# Design review: a minibinder against a lipoyl-binding domain-containing protein

The target is a lipoyl-binding domain-containing protein from unclassified Methylococcaceae.

Target sequence: MQILAPLNEYAAQSESGRPVSSAPCDISTSMPGNVVDVLVKPGDTVTIGDPLFVIEAMKMETEIKAQIVGKVLAVHIQKSDRVTPGEALIQIEI

Starting binder sequence: SLISEWIAIFRAIFERKLRLARDIYSRRAMQLFMIQVNQELLRQILRLSPRNREEKRAAFKEFLNSPEFQEVTREMKRELEERLRRSQ

Predicted structure:
Amino acid sequence: MQILAPLNEYAAQSESGRPVSSAPCDISTSMPGNVVDVLVKPGDTVTIGDPLFVIEAMKMETEIKAQIVGKVLAVHIQKSDRVTPGEALIQIEI
Amino acid sequence: SLISEWIAIFRAIFERKLRLARDIYSRRAMQLFMIQVNQELLRQILRLSPRNREEKRAAFKEFLNSPEFQEVTREMKRELEERLRRSQ
């Protein structure tokens, strides 16, 4: 059965199988990298500045922080995953 | 109470923004509207008491999980959805 409201299954997916970032509250990366740690889980509430995950790129670790307020709906990453721009890594409900 | 005070601020932000808004033309615009309302709420709460920002952030996270906030949020989203339908 197809449902108009949840369109992620019909949207393009990245080669990793993660959804393509499509909503303003989808969290993605600006550059390719490896996930060092994931600091949130579905159900968590986040506010601006809360750390979400740590990514390693160009031999540097960077903490990726929330820039919006909301509740974590889905986490599509785990430690050691390779990620690329355009993937929805964490999806937030407002 | 603190919850009642923050709900009042939340409603005031929403009503002011809604009064100033153009038509809601898409679901993306609706989502952006709510993102901006919630961001402004946090800004106002933090501005009122610049000391104890971490305690205020923690209290704000508890507020976001409160039934009162969730019910008002659903009410706001329902209003925005109605406006979206009328713009179609």

Every structure and effect reported here is a computational prediction, not a measurement.

## 1. R57E

Consider R57E, which is predicted to worsen binding. In the starting design, our first baseline, Arg57 on binder helix 3 hydrogen-bonds to the backbone of the target's Ile48. The variant has no reliable pose. Glutamate cannot donate that bond and may be repelled by the target's nearby Asp50. Arg57 stays.

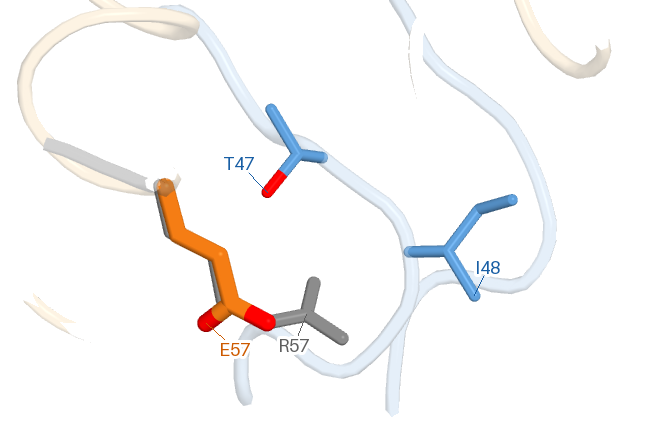
R57E laid onto the baseline pose near the target's Thr47 and Ile48, with the old side chain gray, the new one orange and target residues blue. The close-ups each come from a single predicted structure, whose polar contacts are dashed; the text follows the consensus of the predictions, so the two can differ.

## 2. R28N and I35L

One would expect the R28N/I35L variant to bind more weakly than the baseline. Both original residues, on helix 2, touch the target's Pro24, and Ile35 also meets its Ile68 and Ile94. The variant cannot be placed with confidence. Leucine's different branching may fit that nonpolar patch poorly, but either mutation could be responsible, and neither is kept.

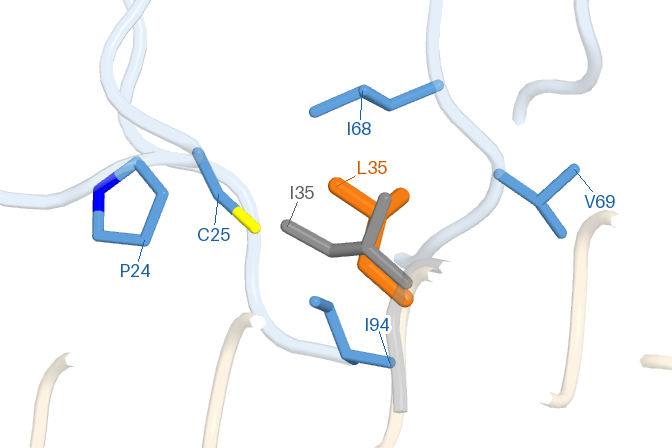
I35L among the target's Pro24, Cys25, Ile68, Val69 and Ile94.

## 3. Q39K and R57N

The Q39K/R57N variant probably binds the target worse. In the baseline, Gln39 on helix 2 rests against the target's Ile48 and hydrogen-bonds to the backbone of its Gln67. The variant's pose is uncertain. Lysine may be an awkward charge beside Ile48, while asparagine may be too short to replace Arg57's backbone bond. Both are dropped.

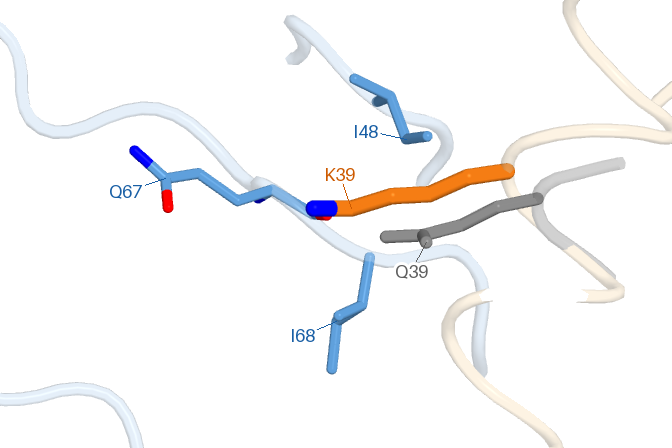
Q39K beside the target's Ile48, Gln67 and Ile68.

## 4. Q39M

Versus the baseline, the Q39M variant is probably the weaker binder, and no dependable pose emerges. Methionine is about as long as glutamine but lacks the amide that bonds to the target's Gln67 backbone. This suggests that nonpolar contact with the target's Ile48 is not enough here, and Gln39 remains.

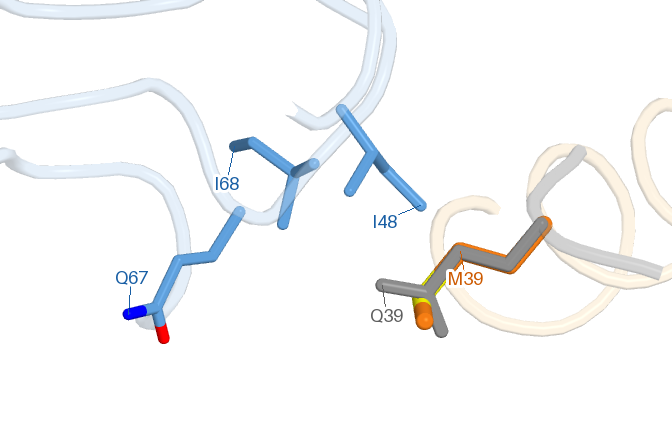
Q39M beside the target's Ile48, Gln67 and Ile68.

## 5. R28I and Q39N

Relative to the baseline, R28I with Q39N makes the predicted interaction stronger. Ile28 takes over Arg28's contact with the target's Pro24, a nonpolar ring that suits a hydrocarbon neighbor. The shorter Asn39 still touches the target's Ile48, although the bond to Gln67 is absent in this model. The binder's Arg57 also gains a salt bridge to the target's Asp50. Neither mutation can be credited alone, and both enter the new baseline.

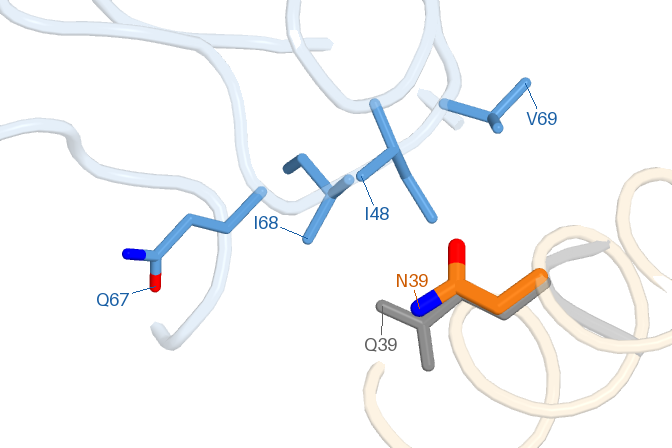
Q39N with the target's Ile48, Gln67, Ile68 and Val69.

## 6. N38T and N39L

From what the model says, N38T with N39L likely diminishes binding greatly. These helix 2 asparagines lie against the target's Val69 and Ile48, respectively, and the variant has no trustworthy pose. Leucine, like methionine earlier, removes the amide at 39, while β-branched threonine may strain the helix. Their effects cannot be separated, and both asparagines stay.

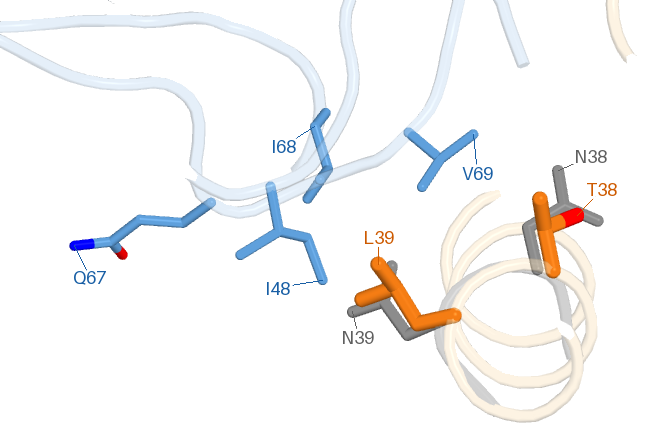
N39L and N38T laid onto the baseline pose near the target's Ile48, Gln67, Ile68 and Val69.

## 7. I28A

Consider I28A, which tends to leave predicted binding about where it is. Alanine still reaches the target's Pro24, and the binder's Gln31 picks up a contact with the target's Cys25. Isoleucine's bulk therefore seems dispensable. With no clear gain, the baseline keeps Ile28.

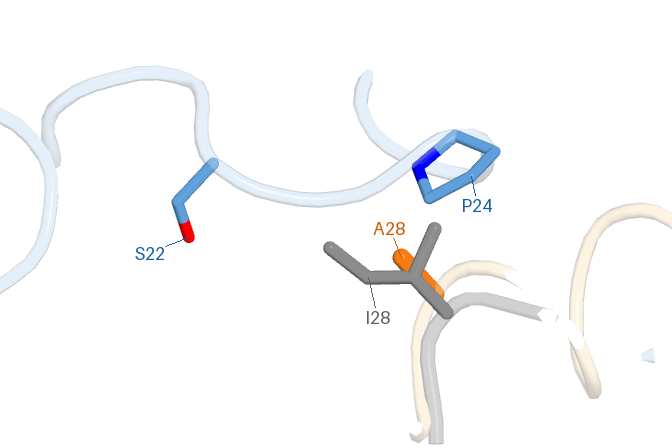
I28A next to the target's Ser22 and Pro24.

## 8. K61T

One would expect the K61T variant to bind far more weakly than the baseline. Lys61, on helix 3, lies along the target's Thr45 and Thr47 and forms a salt bridge with its Asp50. Threonine offers neither that reach nor the charge, which may explain why the variant finds no convincing pose. Lys61 is retained.

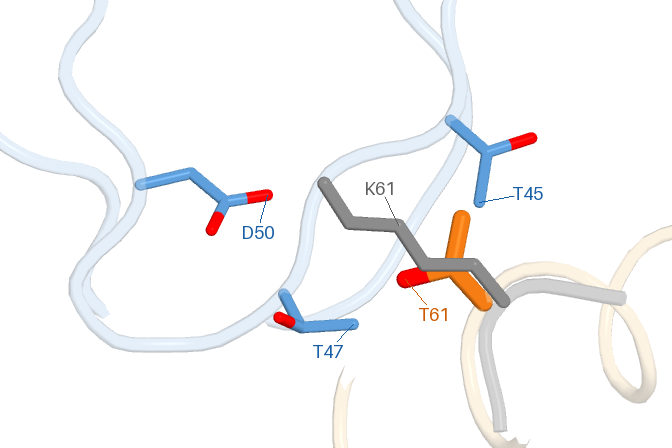
K61T laid onto the baseline pose near the target's Thr45, Thr47 and Asp50.

## 9. I35Q and R57K

The I35Q/R57K variant probably binds the target much worse. Baseline Ile35 sits among the target's Pro24, Cys25, Ile68 and Ile94, while Arg57 bonds to the target's Thr47, Ile48 backbone and Asp50. The variant's placement is unresolved. Glutamine brings polarity to a greasy patch, and lysine keeps the charge but lacks arginine's spread of hydrogen-bond donors. Either could account for the loss, and neither is adopted.

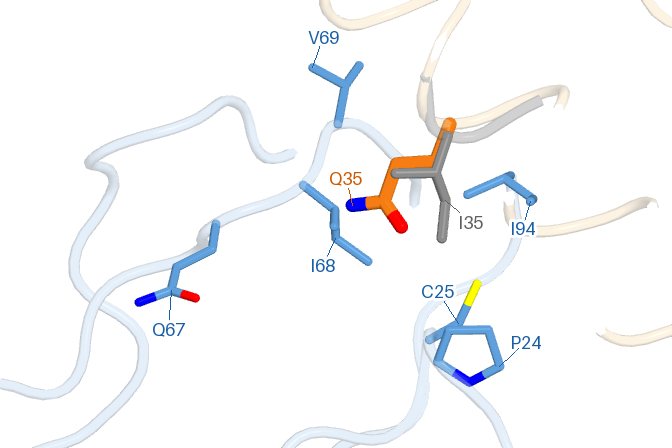
I35Q laid onto the baseline pose among the target's Pro24, Cys25, Gln67, Ile68, Val69 and Ile94.

## 10. M34F

Versus the baseline, the M34F variant is probably the weaker binder. Met34, on helix 2, only grazes the target's Ile94, whereas phenylalanine packs against it. However, the salt bridge between the binder's Arg57 and the target's Asp50 disappears. The rigid ring may shift the binder enough to trade a valuable interaction for a peripheral one. Met34 stays.

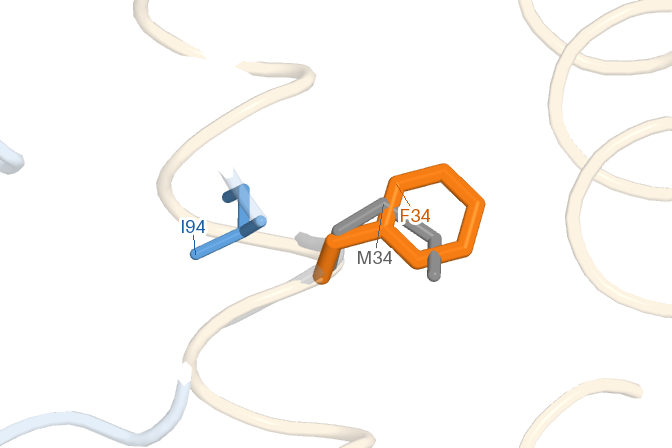
M34F beside the target's Ile94.

## 11. R57S

Relative to the baseline, R57S makes the predicted interaction far weaker, leaving no credible pose. Serine is uncharged and presumably too short to link the target's Thr47, Ile48 and Asp50 as arginine does. As the only mutation in this variant, it points directly to the importance of Arg57, which is kept.

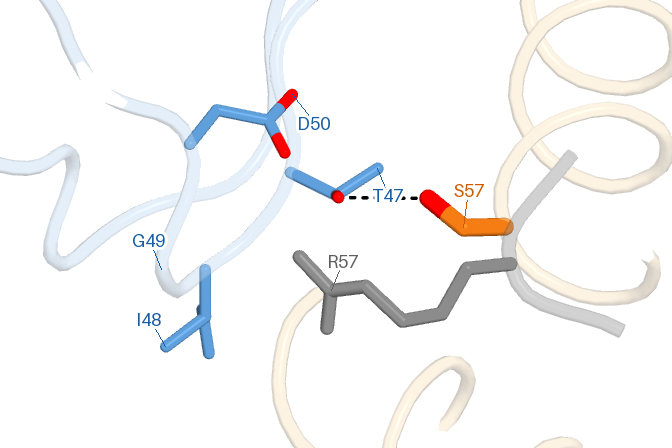
R57S near the target's Thr47, Ile48, Gly49 and Asp50.

## 12. L42F

From what the model says, L42F likely enhances binding by a large margin. Leu42, on helix 2, contacts the target's Ile48 and Val69. Phenylalanine keeps both and extends to its Thr47. The broader ring plausibly fills space that leucine leaves open, covering more nonpolar surface in the core of the interface. Phe42 joins the baseline.

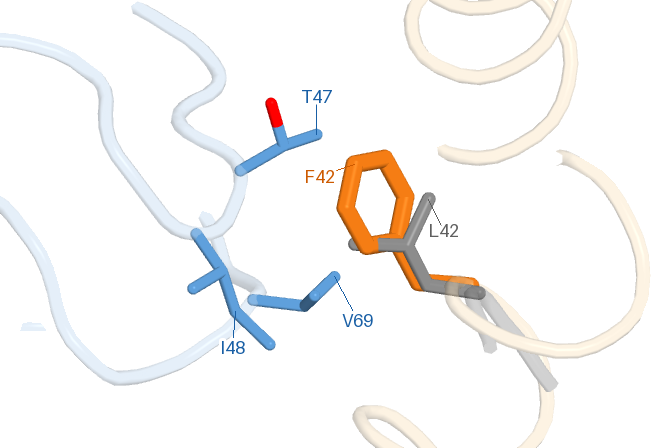
L42F against the target's Thr47, Ile48 and Val69.

## 13. N38L

Consider N38L, which is predicted to worsen binding. Leucine preserves Asn38's contact with the target's Val69 and adds one with its Ile94, which the binder's Met34 now packs against too. These added contacts do not explain the decline. Asn38 is retained.

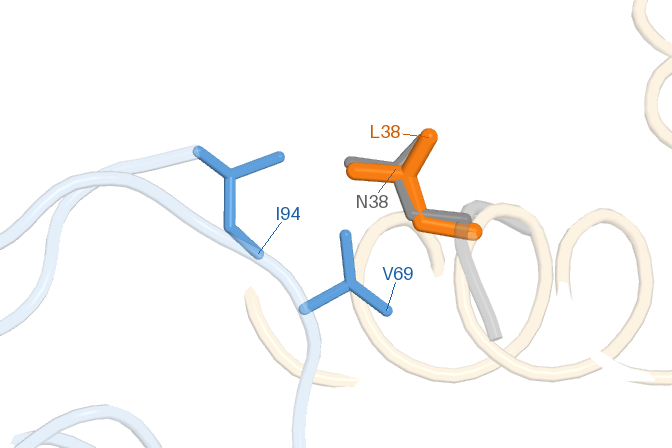
N38L with the target's Val69 and Ile94.

## 14. A8R and N38L

One would expect the A8R/N38L variant to bind more weakly than the baseline. Position 8, on helix 1, makes no lasting contact with the target as either alanine or arginine. Leu38 again touches the target's Val69 and Ile94. Since N38L also loses on its own, it is the likelier cause. Neither mutation is carried forward.

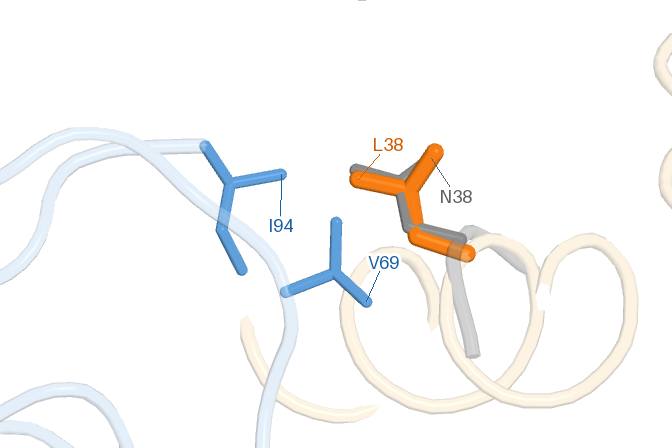
N38L in the double variant, with the target's Val69 and Ile94.

## 15. R43E and L64P

The R43E/L64P variant probably binds the target far worse. Arg43, on helix 2, just brushes the target's Ile48, while Leu64, on helix 3, packs against its Thr45 and Val69. No clear pose is found for the variant. Proline probably disrupts the helix and forfeits leucine's packing, though the charge reversal at 43 may contribute. Both are discarded.

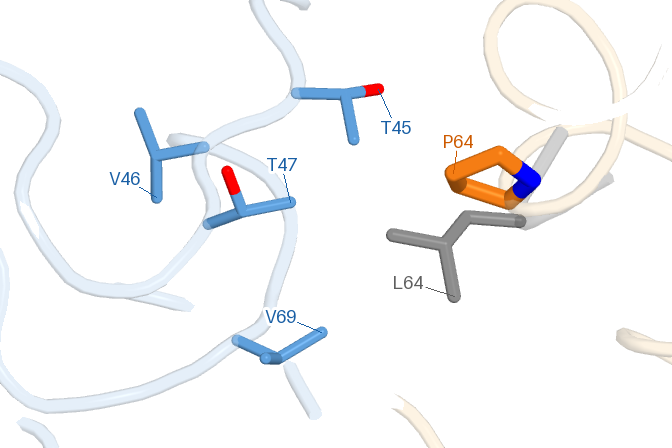
L64P laid onto the baseline pose near the target's Thr45, Val46, Thr47 and Val69.

## 16. L32M

Versus the baseline, the L32M variant is probably an equally good binder. Methionine touches the target's Pro24 from helix 2, as leucine does, so this contact seems to accept either nonpolar side chain. The baseline keeps Leu32.

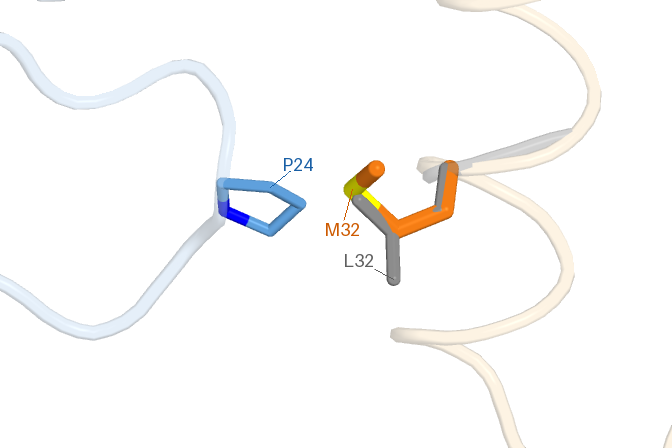
L32M against the target's Pro24.

## The final design

The best design is the baseline from variant 12, carrying R28I, Q39N and L42F. It is predicted to bind far better than the start, with a confidently modelled interface.

Final binder sequence: SLISEWIAIFRAIFERKLRLARDIYSRIAMQLFMIQVNNELFRQILRLSPRNREEKRAAFKEFLNSPEFQEVTREMKRELEERLRRSQ

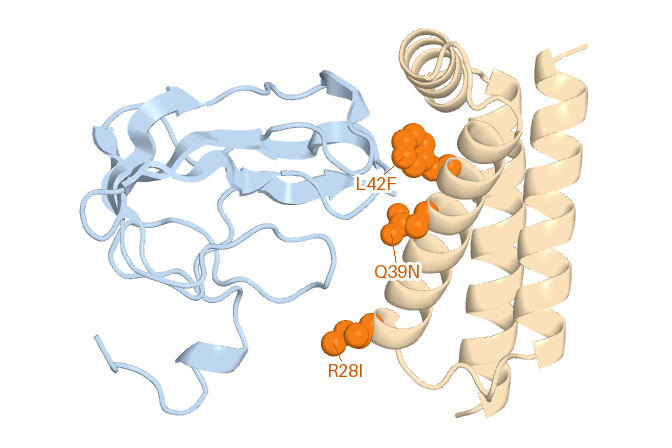
The final complex, with the target pale blue, the binder pale orange and the side chains that differ from the start as orange spheres.

## What this target wants

The predictions favor nonpolar packing on the target's Thr47, Ile48 and Val69, best supplied here by an aromatic ring at binder position 42, alongside Phe60 and Leu64. Ile35 covers the neighboring patch formed by the target's Pro24, Cys25, Ile68 and Ile94, although it is only ever changed together with another residue. Binder positions 28 and 32 are more forgiving, accepting either of the nonpolar residues compared at each.

Long, positive side chains are favored around the target's Asp50: Arg57, with its additional hydrogen bonds, and Lys61. Position 39 appears to want an amide, and in the final model Asn39 bonds to the backbone of the target's Gln67 and Val69. The binder's Asn65 and Lys77, neither of them varied, bond to the target's Thr45 and Ile94 backbone, respectively.

The predictions argue against short or acidic residues at 57, threonine at 61, nonpolar residues at 39 and, probably, proline within helix 3. They also disfavor Phe34 and Leu38, both of which add packing on the target's Ile94 yet lower predicted binding.